Scientist: How does a nanobody grip a site that combines a glycine-rich loop, aromatic side chains on a helix and scattered charges of both signs? The target is the molybdopterin synthase sulfur carrier subunit from Ovalentaria.

Target sequence: MCGSLGVRGAAPDERSVWWFFMTAQVLVLYFAKSAELTGRKEEELPDVPTPISSGDLWRLLLRRHPRLSALQHHVVLAVRQQYVAVGDQVVTLADGDEVAVVPPLSGG

Starting nanobody: ELQLVESGGGLVQAGGSLTVSCAASGFPVDLSPTGWSRQAPGKERELVAAIDSLGITGYADTVKGRFTISRDNAKNTLYLQMNSLKPEDTAMYYCAKLIFRRGEFYEYWGQGTQVTVSG

Predicted structure:
């Protein structure tokens, strides 16, 4: 007994209470120690909230991969190849955007 | 295989409370927006509550203050706590995985659980 899929229509407009629940499909790239800690070089996250703070984005990744906590104070994210410090900075994501987890290089 | 199985519906008197549950499989409930829709006879299906991966909730005006959505990520289960029920809340209640994308809004829903409010 599978569920049903239905198109509800165009994306919600401003009259809908739901229009602020937008998401994007994001490709996460794990470099160096983060690839080691997650056991993978990349991961698709299908429904990342957007807009989202870089801190909240990091929190989602930690929930998926608790071992990433070893990098908590040393990592930088890169969104569409632009460095974003983990914190209050808000980013807007679109489908297919890449988010890289960039730990300090060999001297970090 | 994505599956959503609702349960906990039944007959309740006006002013009463009821919790409905949704066991989800095939996706983690904390990675996508999820929610509850309802459809009463002769009416359009209405999304009444949603929760996103960050735990932010939203409610239709018709239920705000009376309904509470929650989830248990360890059990991969969604809940809808319904208080101060009214006969107008009588409907089939559907658990849903929600897809809000640029240009389109989709809902994947289960088979539903009937809630009937008498009096």
């Amino acid at each position: 007994m599978c569920g049903s899929l239905g198109v509800r229509g165009a994306a919600p407009d401003e009259r809908s209470v739901w229009w602020f629940f937008m998401t994007a499909q994001v490709l996460v790239l794990y470099f160096a120690k983060s690839a080691e800690l997650t056991g993978r070089k990349e991961e698709e996250l299908p429904d990342v909230p957007t807009p989202i703070s870089s801190g909240d984005l990091w929190r989602l990744l930690l929930r998926r991969h608790p071992r990433l906590s070893a990098l908590q104070h040393h990592v930088v994210l890169a969104v569409r190849q632009q460095y974003v410090a983990v914190g209050d900075q808000v980013v807007t994501l679109a489908d297919g955007d890449e988010v890289a987890v960039v730990p300090p290089l060999s001297g970090g | 295989e994505l599956q959503l199985v609702e349960s906990g519906g039944g007959l309740v008197q006006a002013g009463g409370s009821l919790t409905v549950s949704c066991a989800a499989s095939g996706f983690p409930v904390d990675l996508s927006p999820t929610g509850w829709s309802r459809q009463a006879p002769g009416k359009e299906r209405e999304l009444v509550a949603a929760i996103d991966s960050l735990g932010i909730t939203g409610y239709a005006d018709t239920v705000k203050g009376r309904f509470t959505i929650s989830r248990d990520n360890a059990k991969n289960t969604l809940y809808l706590q319904m208080n101060s029920l009214k006969p107008e809340d009588t409907a089939m209640y559907y658990c849903a995985k929600l897809i809000f994308r640029r240009g389109e809004f989709y809902e994947y829903w289960g088979q539903g659980t009937q809630v009937t409010v008498s009096g």

Colleague: The structures and the shifts in binding all come from computation, and no experiment has checked them. Numbering runs sequentially along each chain and follows no antibody scheme.

Scientist: The first round is F105V, in CDR3. The binder's Phe105 lies against target Arg8 and pairs its backbone with Arg8 and Gly9. What happens?

Colleague: It scores below the start, which remains the working design. No reliable pose emerges, so contacts cannot explain the drop.

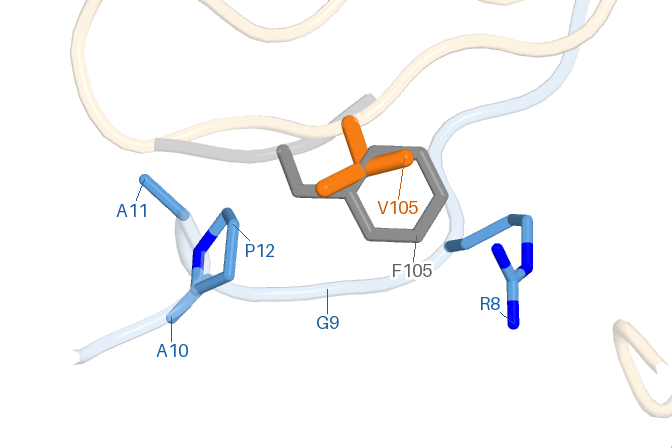
F105V beside target Arg8 to Pro12, with the old side chain gray, the new one orange and target residues blue. Dashes in these pictures mark polar contacts in a single prediction; only those that persist from model to model count as bonds in the text.

Scientist: And F100R? Phe100 sits among target Pro12, Trp18, Phe21 and Met22, with backbone hydrogen bonds to Thr23.

Colleague: The modelled interaction gets weaker. Arg100 keeps only Met22, and the binder's Phe105 and Tyr108 lose some loop contacts. A charged side chain probably suits this nonpolar cluster poorly.

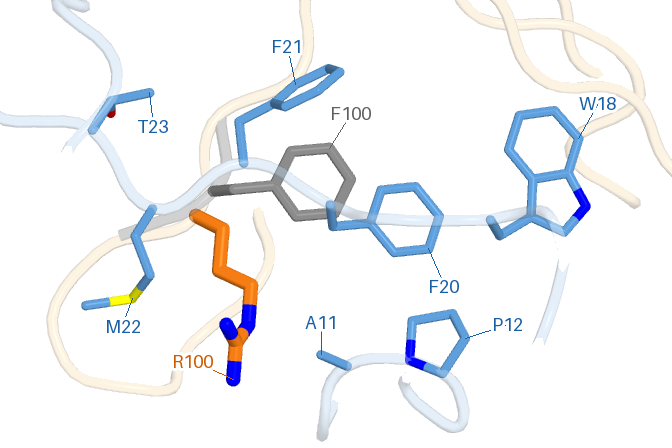
F100R with target Pro12, Trp18, Phe21, Met22 and Thr23.

Scientist: The binder's Arg101 forms salt bridges with target Asp47 and Asp95 and hydrogen-bonds to the Pro46 backbone. What does R101Y do?

Colleague: It is expected to reduce affinity sharply. There is no dependable structure, but tyrosine cannot offer those acids a positive charge, which may be the cause.

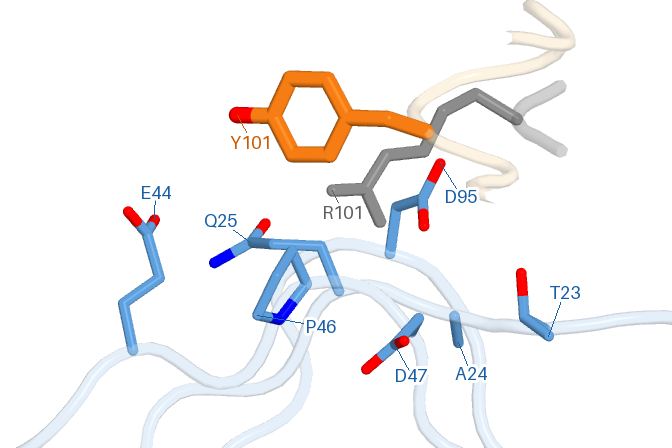
R101Y near target Pro46, Asp47 and Asp95.

Scientist: In CDR1, Ser32 touches target Asp47 and hydrogen-bonds to it. How about S32N?

Colleague: That scores far below the working design. Its placement is uncertain; perhaps the larger amide cannot fit where the hydroxyl does.

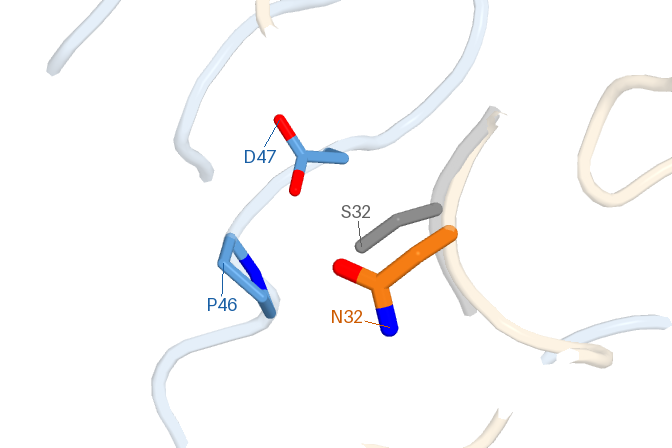
S32N, laid onto the earlier design's pose, beside target Pro46 and Asp47.

Scientist: Next is S53A in CDR2, where the backbone of Ser53 hydrogen-bonds to target Arg63.

Colleague: The modelled interaction weakens. Ala53 keeps that bond and adds contact with target Pro49. Elsewhere, binder Ala60 reaches target Trp18, while Phe100 loses Pro12 and Trp18. That loss may outweigh the gains.

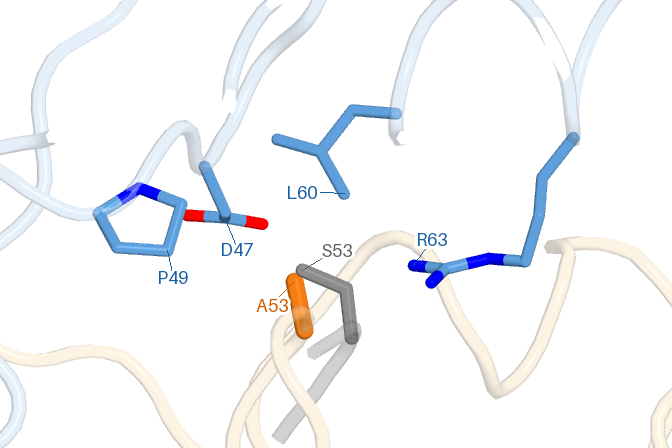
S53A among target Asp47, Pro49, Leu60 and Arg63.

Scientist: What about E107T? The binder's Glu107 rests against target Arg8, forms a salt bridge with it and pairs backbones with Gly6.

Colleague: A large reduction in affinity is expected. The pose is unresolved, though losing the charge that complements Arg8 is a plausible reason.

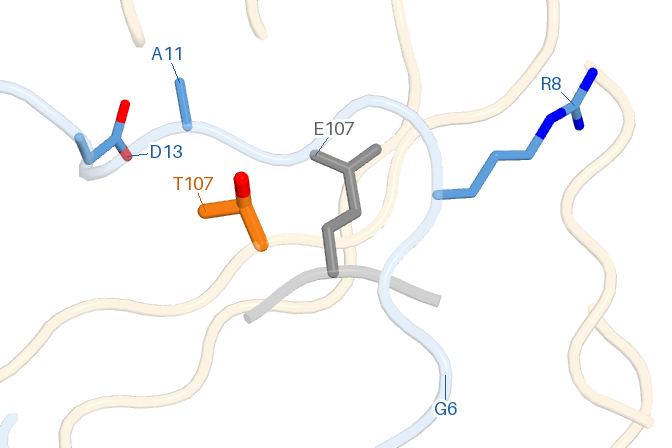
E107T with target Gly6, Arg8, Ala11 and Asp13.

Scientist: Back at Arg101, the partner of target Asp47 and Asp95, how does R101M fare?

Colleague: It scores far below the working design, with no trustworthy pose. Methionine is long and flexible but neutral, so this and the tyrosine result suggest that arginine's charged tip matters.

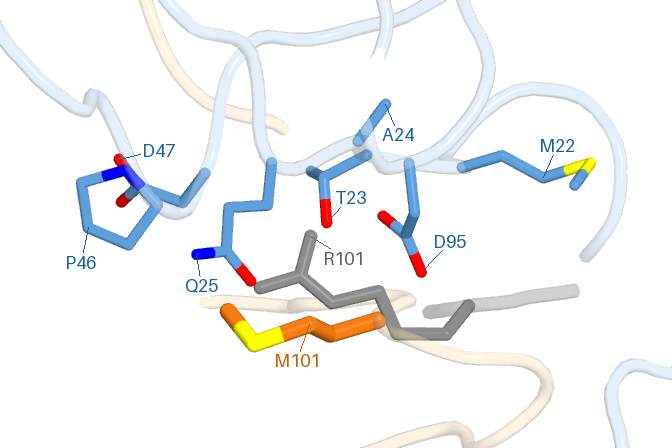
R101M near target Thr23, Pro46, Asp47 and Asp95.

Scientist: And E107R, replacing the glutamate that pairs with target Arg8?

Colleague: The modelled interaction gets weaker, and the geometry is unclear. Repulsion from Arg8 is possible, but neutral threonine does even worse, so charge is unlikely to be the whole story.

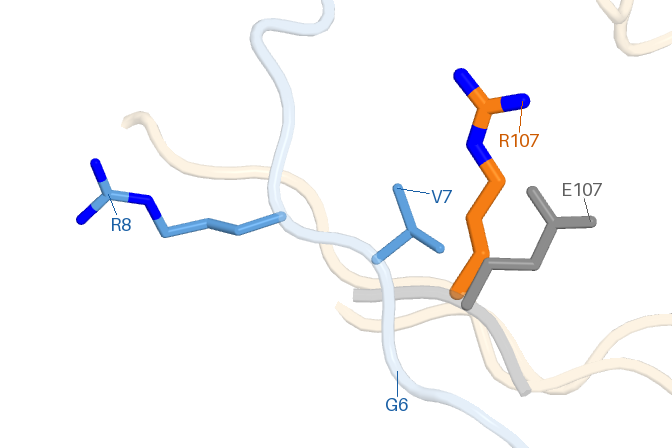
E107R alongside target Gly6, Val7 and Arg8.

Scientist: In CDR2, Ala50 lies against target Trp18 and Phe21. What comes of A50L?

Colleague: Affinity is expected to fall steeply. No convincing arrangement appears, and my guess is that leucine needs more room than those rings leave.

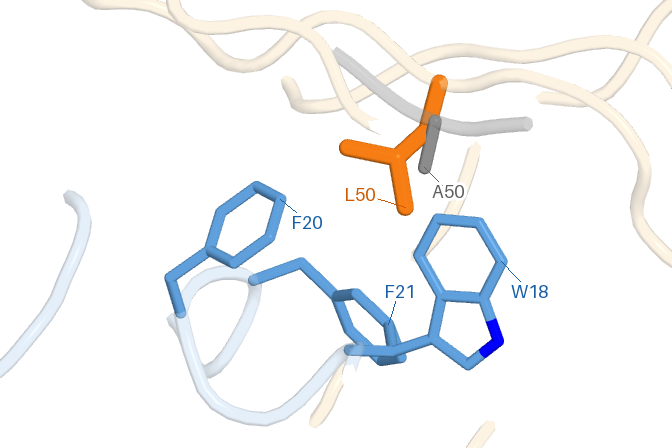
A50L facing target Trp18, Phe20 and Phe21.

Scientist: The binder's Asp30 contacts target Arg63, with a salt bridge and a hydrogen bond from its own backbone. What does D30E change?

Colleague: It scores below the working design. The charge is the same, so the extra length may be responsible, but the pose is too uncertain to tell.

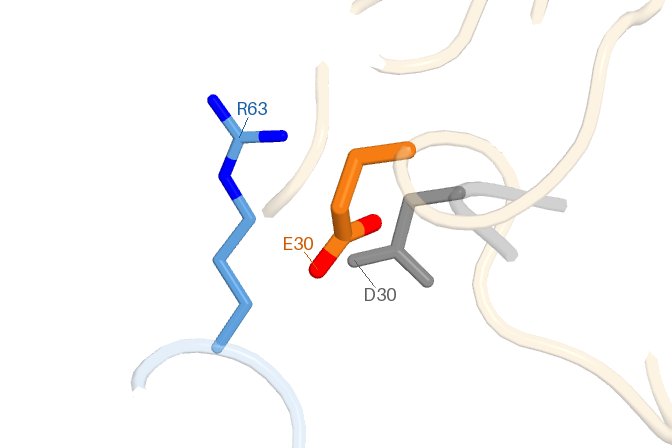
D30E next to target Arg63.

Scientist: How about S53L, at the serine whose backbone bonds to target Arg63?

Colleague: This mutation is expected to reduce affinity, and it yields no reliable contacts. Since alanine also loses ground, the position may prefer a small polar residue.

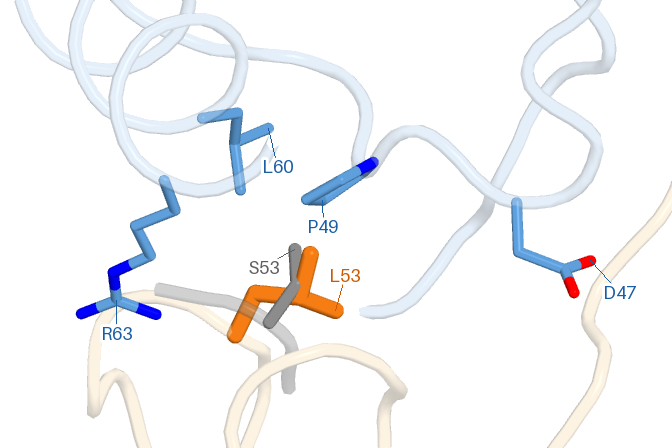
S53L among target Asp47, Pro49, Leu60 and Arg63.

Scientist: F105T replaces the ring lying on target Arg8, where the backbone pairs with Arg8 and Gly9. What is the result?

Colleague: The modelled interaction gets stronger, and this becomes the working design. Thr105 keeps both backbone pairings and leans on target Ala11 instead, while binder Tyr108 loses Gly3 and Ser4. Similarly shaped valine scores below phenylalanine, so the hydroxyl probably matters, although this pose shows no bond from it to the target.

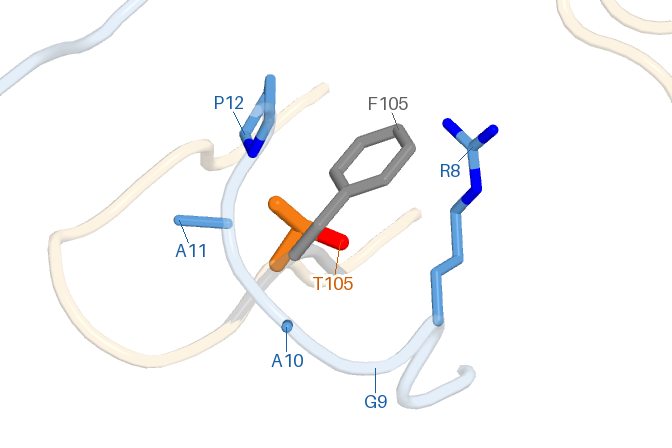
F105T beside target Arg8 to Pro12.

Scientist: With Thr105 in place, the next round is I56Q. Ile56, in CDR2, only grazes target Phe21.

Colleague: It scores above the working design and is carried forward. Gln56 is just as peripheral, but CDR1 rearranges. Pro28 meets target Arg63, Asp30 trades its bonds with Arg63 for a salt bridge to Arg59 while nearing the like-charged Asp56, and Ser32 loses its hydrogen bond to Asp47. These mixed changes do not clearly explain the gain.

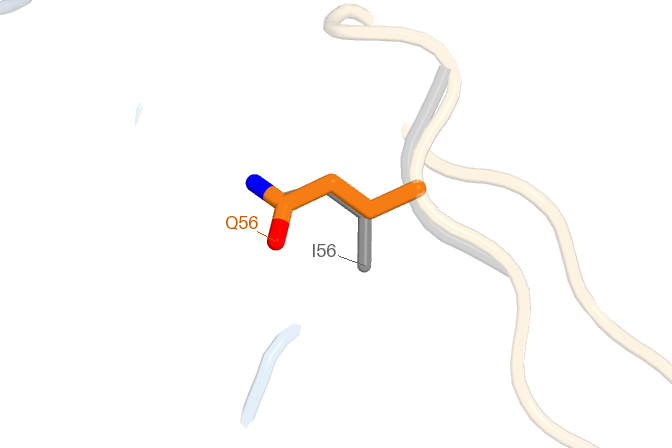
I56Q, with the old binder laid onto the new pose and no target residue close enough to draw.

Scientist: In CDR3, Tyr106 rests on target Val7. What does Y106V do?

Colleague: It is expected to enhance affinity, so it joins the working design. Val106 contacts target Gly6, as does binder Tyr108, while Glu107 gains a backbone pairing with Val7 and Trp109 also reaches Val7. The smaller, beta-branched residue may help the target loop settle along CDR3.

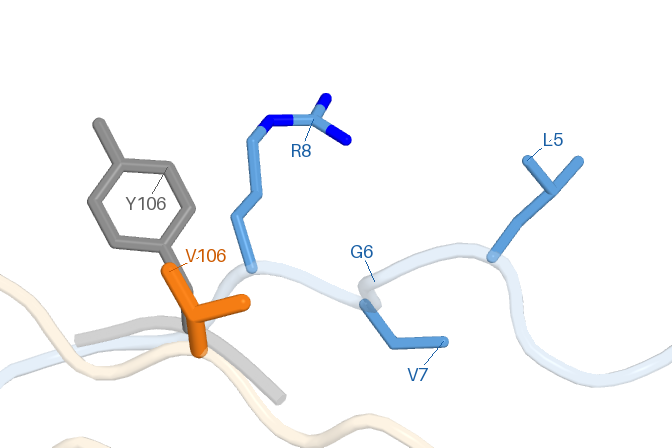
Y106V along target Leu5 to Arg8.

Scientist: And G103R? At this stage the binder's Gly103 hardly reaches target Ala11.

Colleague: The modelled interaction is essentially unchanged, and glycine stays. Arg103 also just brushes Ala11, apparently finding no partner for its charge.

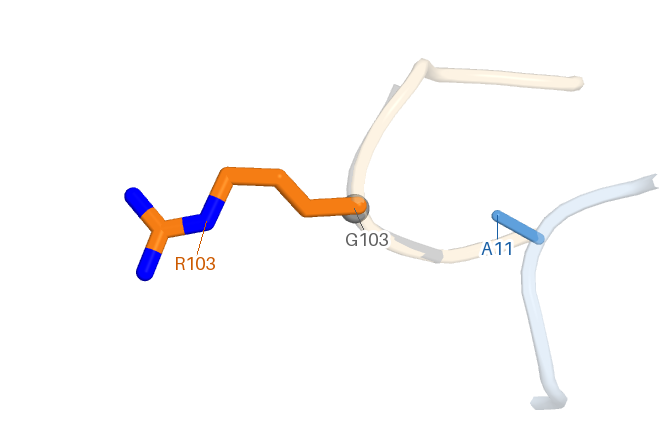
G103R near target Ala11.

Scientist: Gly58 in CDR2 makes only glancing contact with target Val17, Trp18 and Phe21. What about G58Y?

Colleague: That scores far below the working design. Tyr58 reaches target Val17 and Phe20, but the nanobody shifts. Despite new contacts from its Ile99 and Arg101, Pro33 loses target Thr23, Ala50 loses Trp18 and Phe100 loses Pro12. The ring probably pushes the binder out of position.

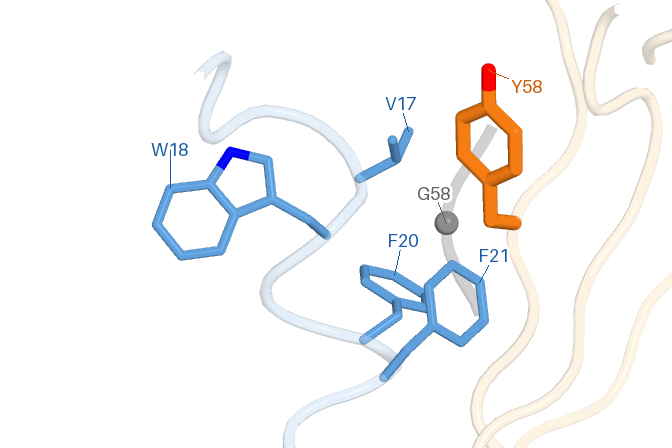
G58Y with target Val17, Trp18, Phe20 and Phe21.

Scientist: Thr105 now pairs backbones with target Gly9, hydrogen-bonds through its side chain to the Gly9 and Ala10 backbones, and touches Ala11 and Pro12. How does T105Y compare?

Colleague: The modelled interaction gets much weaker. Tyr105 lies on Arg8 and pairs with Arg8 and Gly9, as phenylalanine does. Binder Arg45 comes against the like-charged Arg8, Val106 moves from Gly6 to Leu5, Tyr108 loses Gly6, and Glu107 loses its Val7 pairing. The ring seems to undo the loop arrangement that threonine supports.

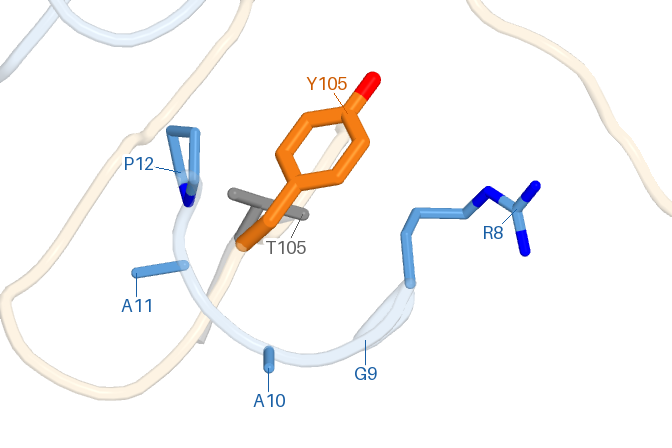
T105Y beside target Arg8 to Pro12.

Scientist: What about G58A, at the glycine skimming target Val17, Trp18 and Phe21?

Colleague: It scores about level with the working design and is not kept. Ala58 sits against those same residues, suggesting room for a methyl group but little benefit from it.

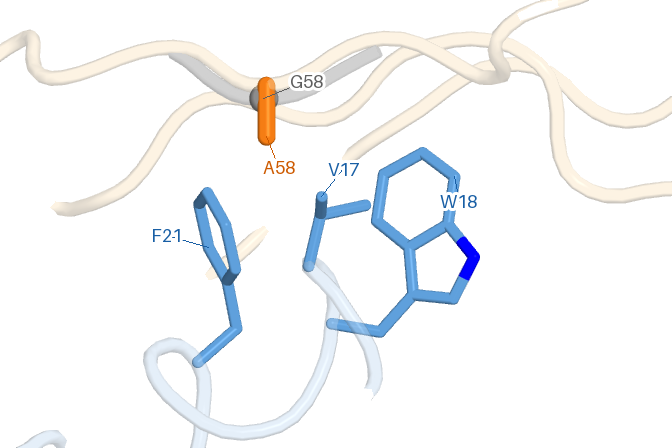
G58A with target Val17, Trp18 and Phe21.

Scientist: Which design is best overall?

Colleague: The one carrying F105T, I56Q and Y106V. It scores far above the start, and its interface is predicted with moderate confidence.

Its sequence is: ELQLVESGGGLVQAGGSLTVSCAASGFPVDLSPTGWSRQAPGKERELVAAIDSLGQTGYADTVKGRFTISRDNAKNTLYLQMNSLKPEDTAMYYCAKLIFRRGETVEYWGQGTQVTVSG

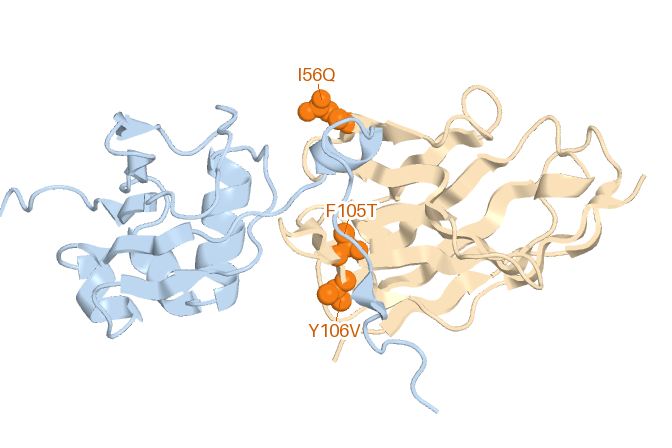
The whole final complex, with the target pale blue, the binder pale orange and side chains that differ from the start as orange spheres.

Scientist: So what does this target want from a binder?

Colleague: The predictions favor a CDR3 that pairs its backbone with the target's glycine-rich loop. Position 105 does best with threonine, whose hydroxyl can reach that backbone, and 106 with compact valine. Glutamate is preferred over threonine or arginine at 107, though that comparison comes from the starting design, and its Arg8 salt bridge is absent from the final model.

They also favor aromatic Phe100 in the nonpolar cluster around target Trp18 and Phe21, and positive Arg101 opposite Asp47. Binder positions 50 and 58 face those same rings and do best small, with alanine at 50 and glycine or alanine at 58. Short, polar Asp30, Ser32 and Ser53 outscore the replacements tried, and glutamine is favored at 56 for unclear reasons. The changes to avoid are bulk at 50 or 58, a charged residue like arginine at 100, loss of the charge at 101, and a ring or valine at 105.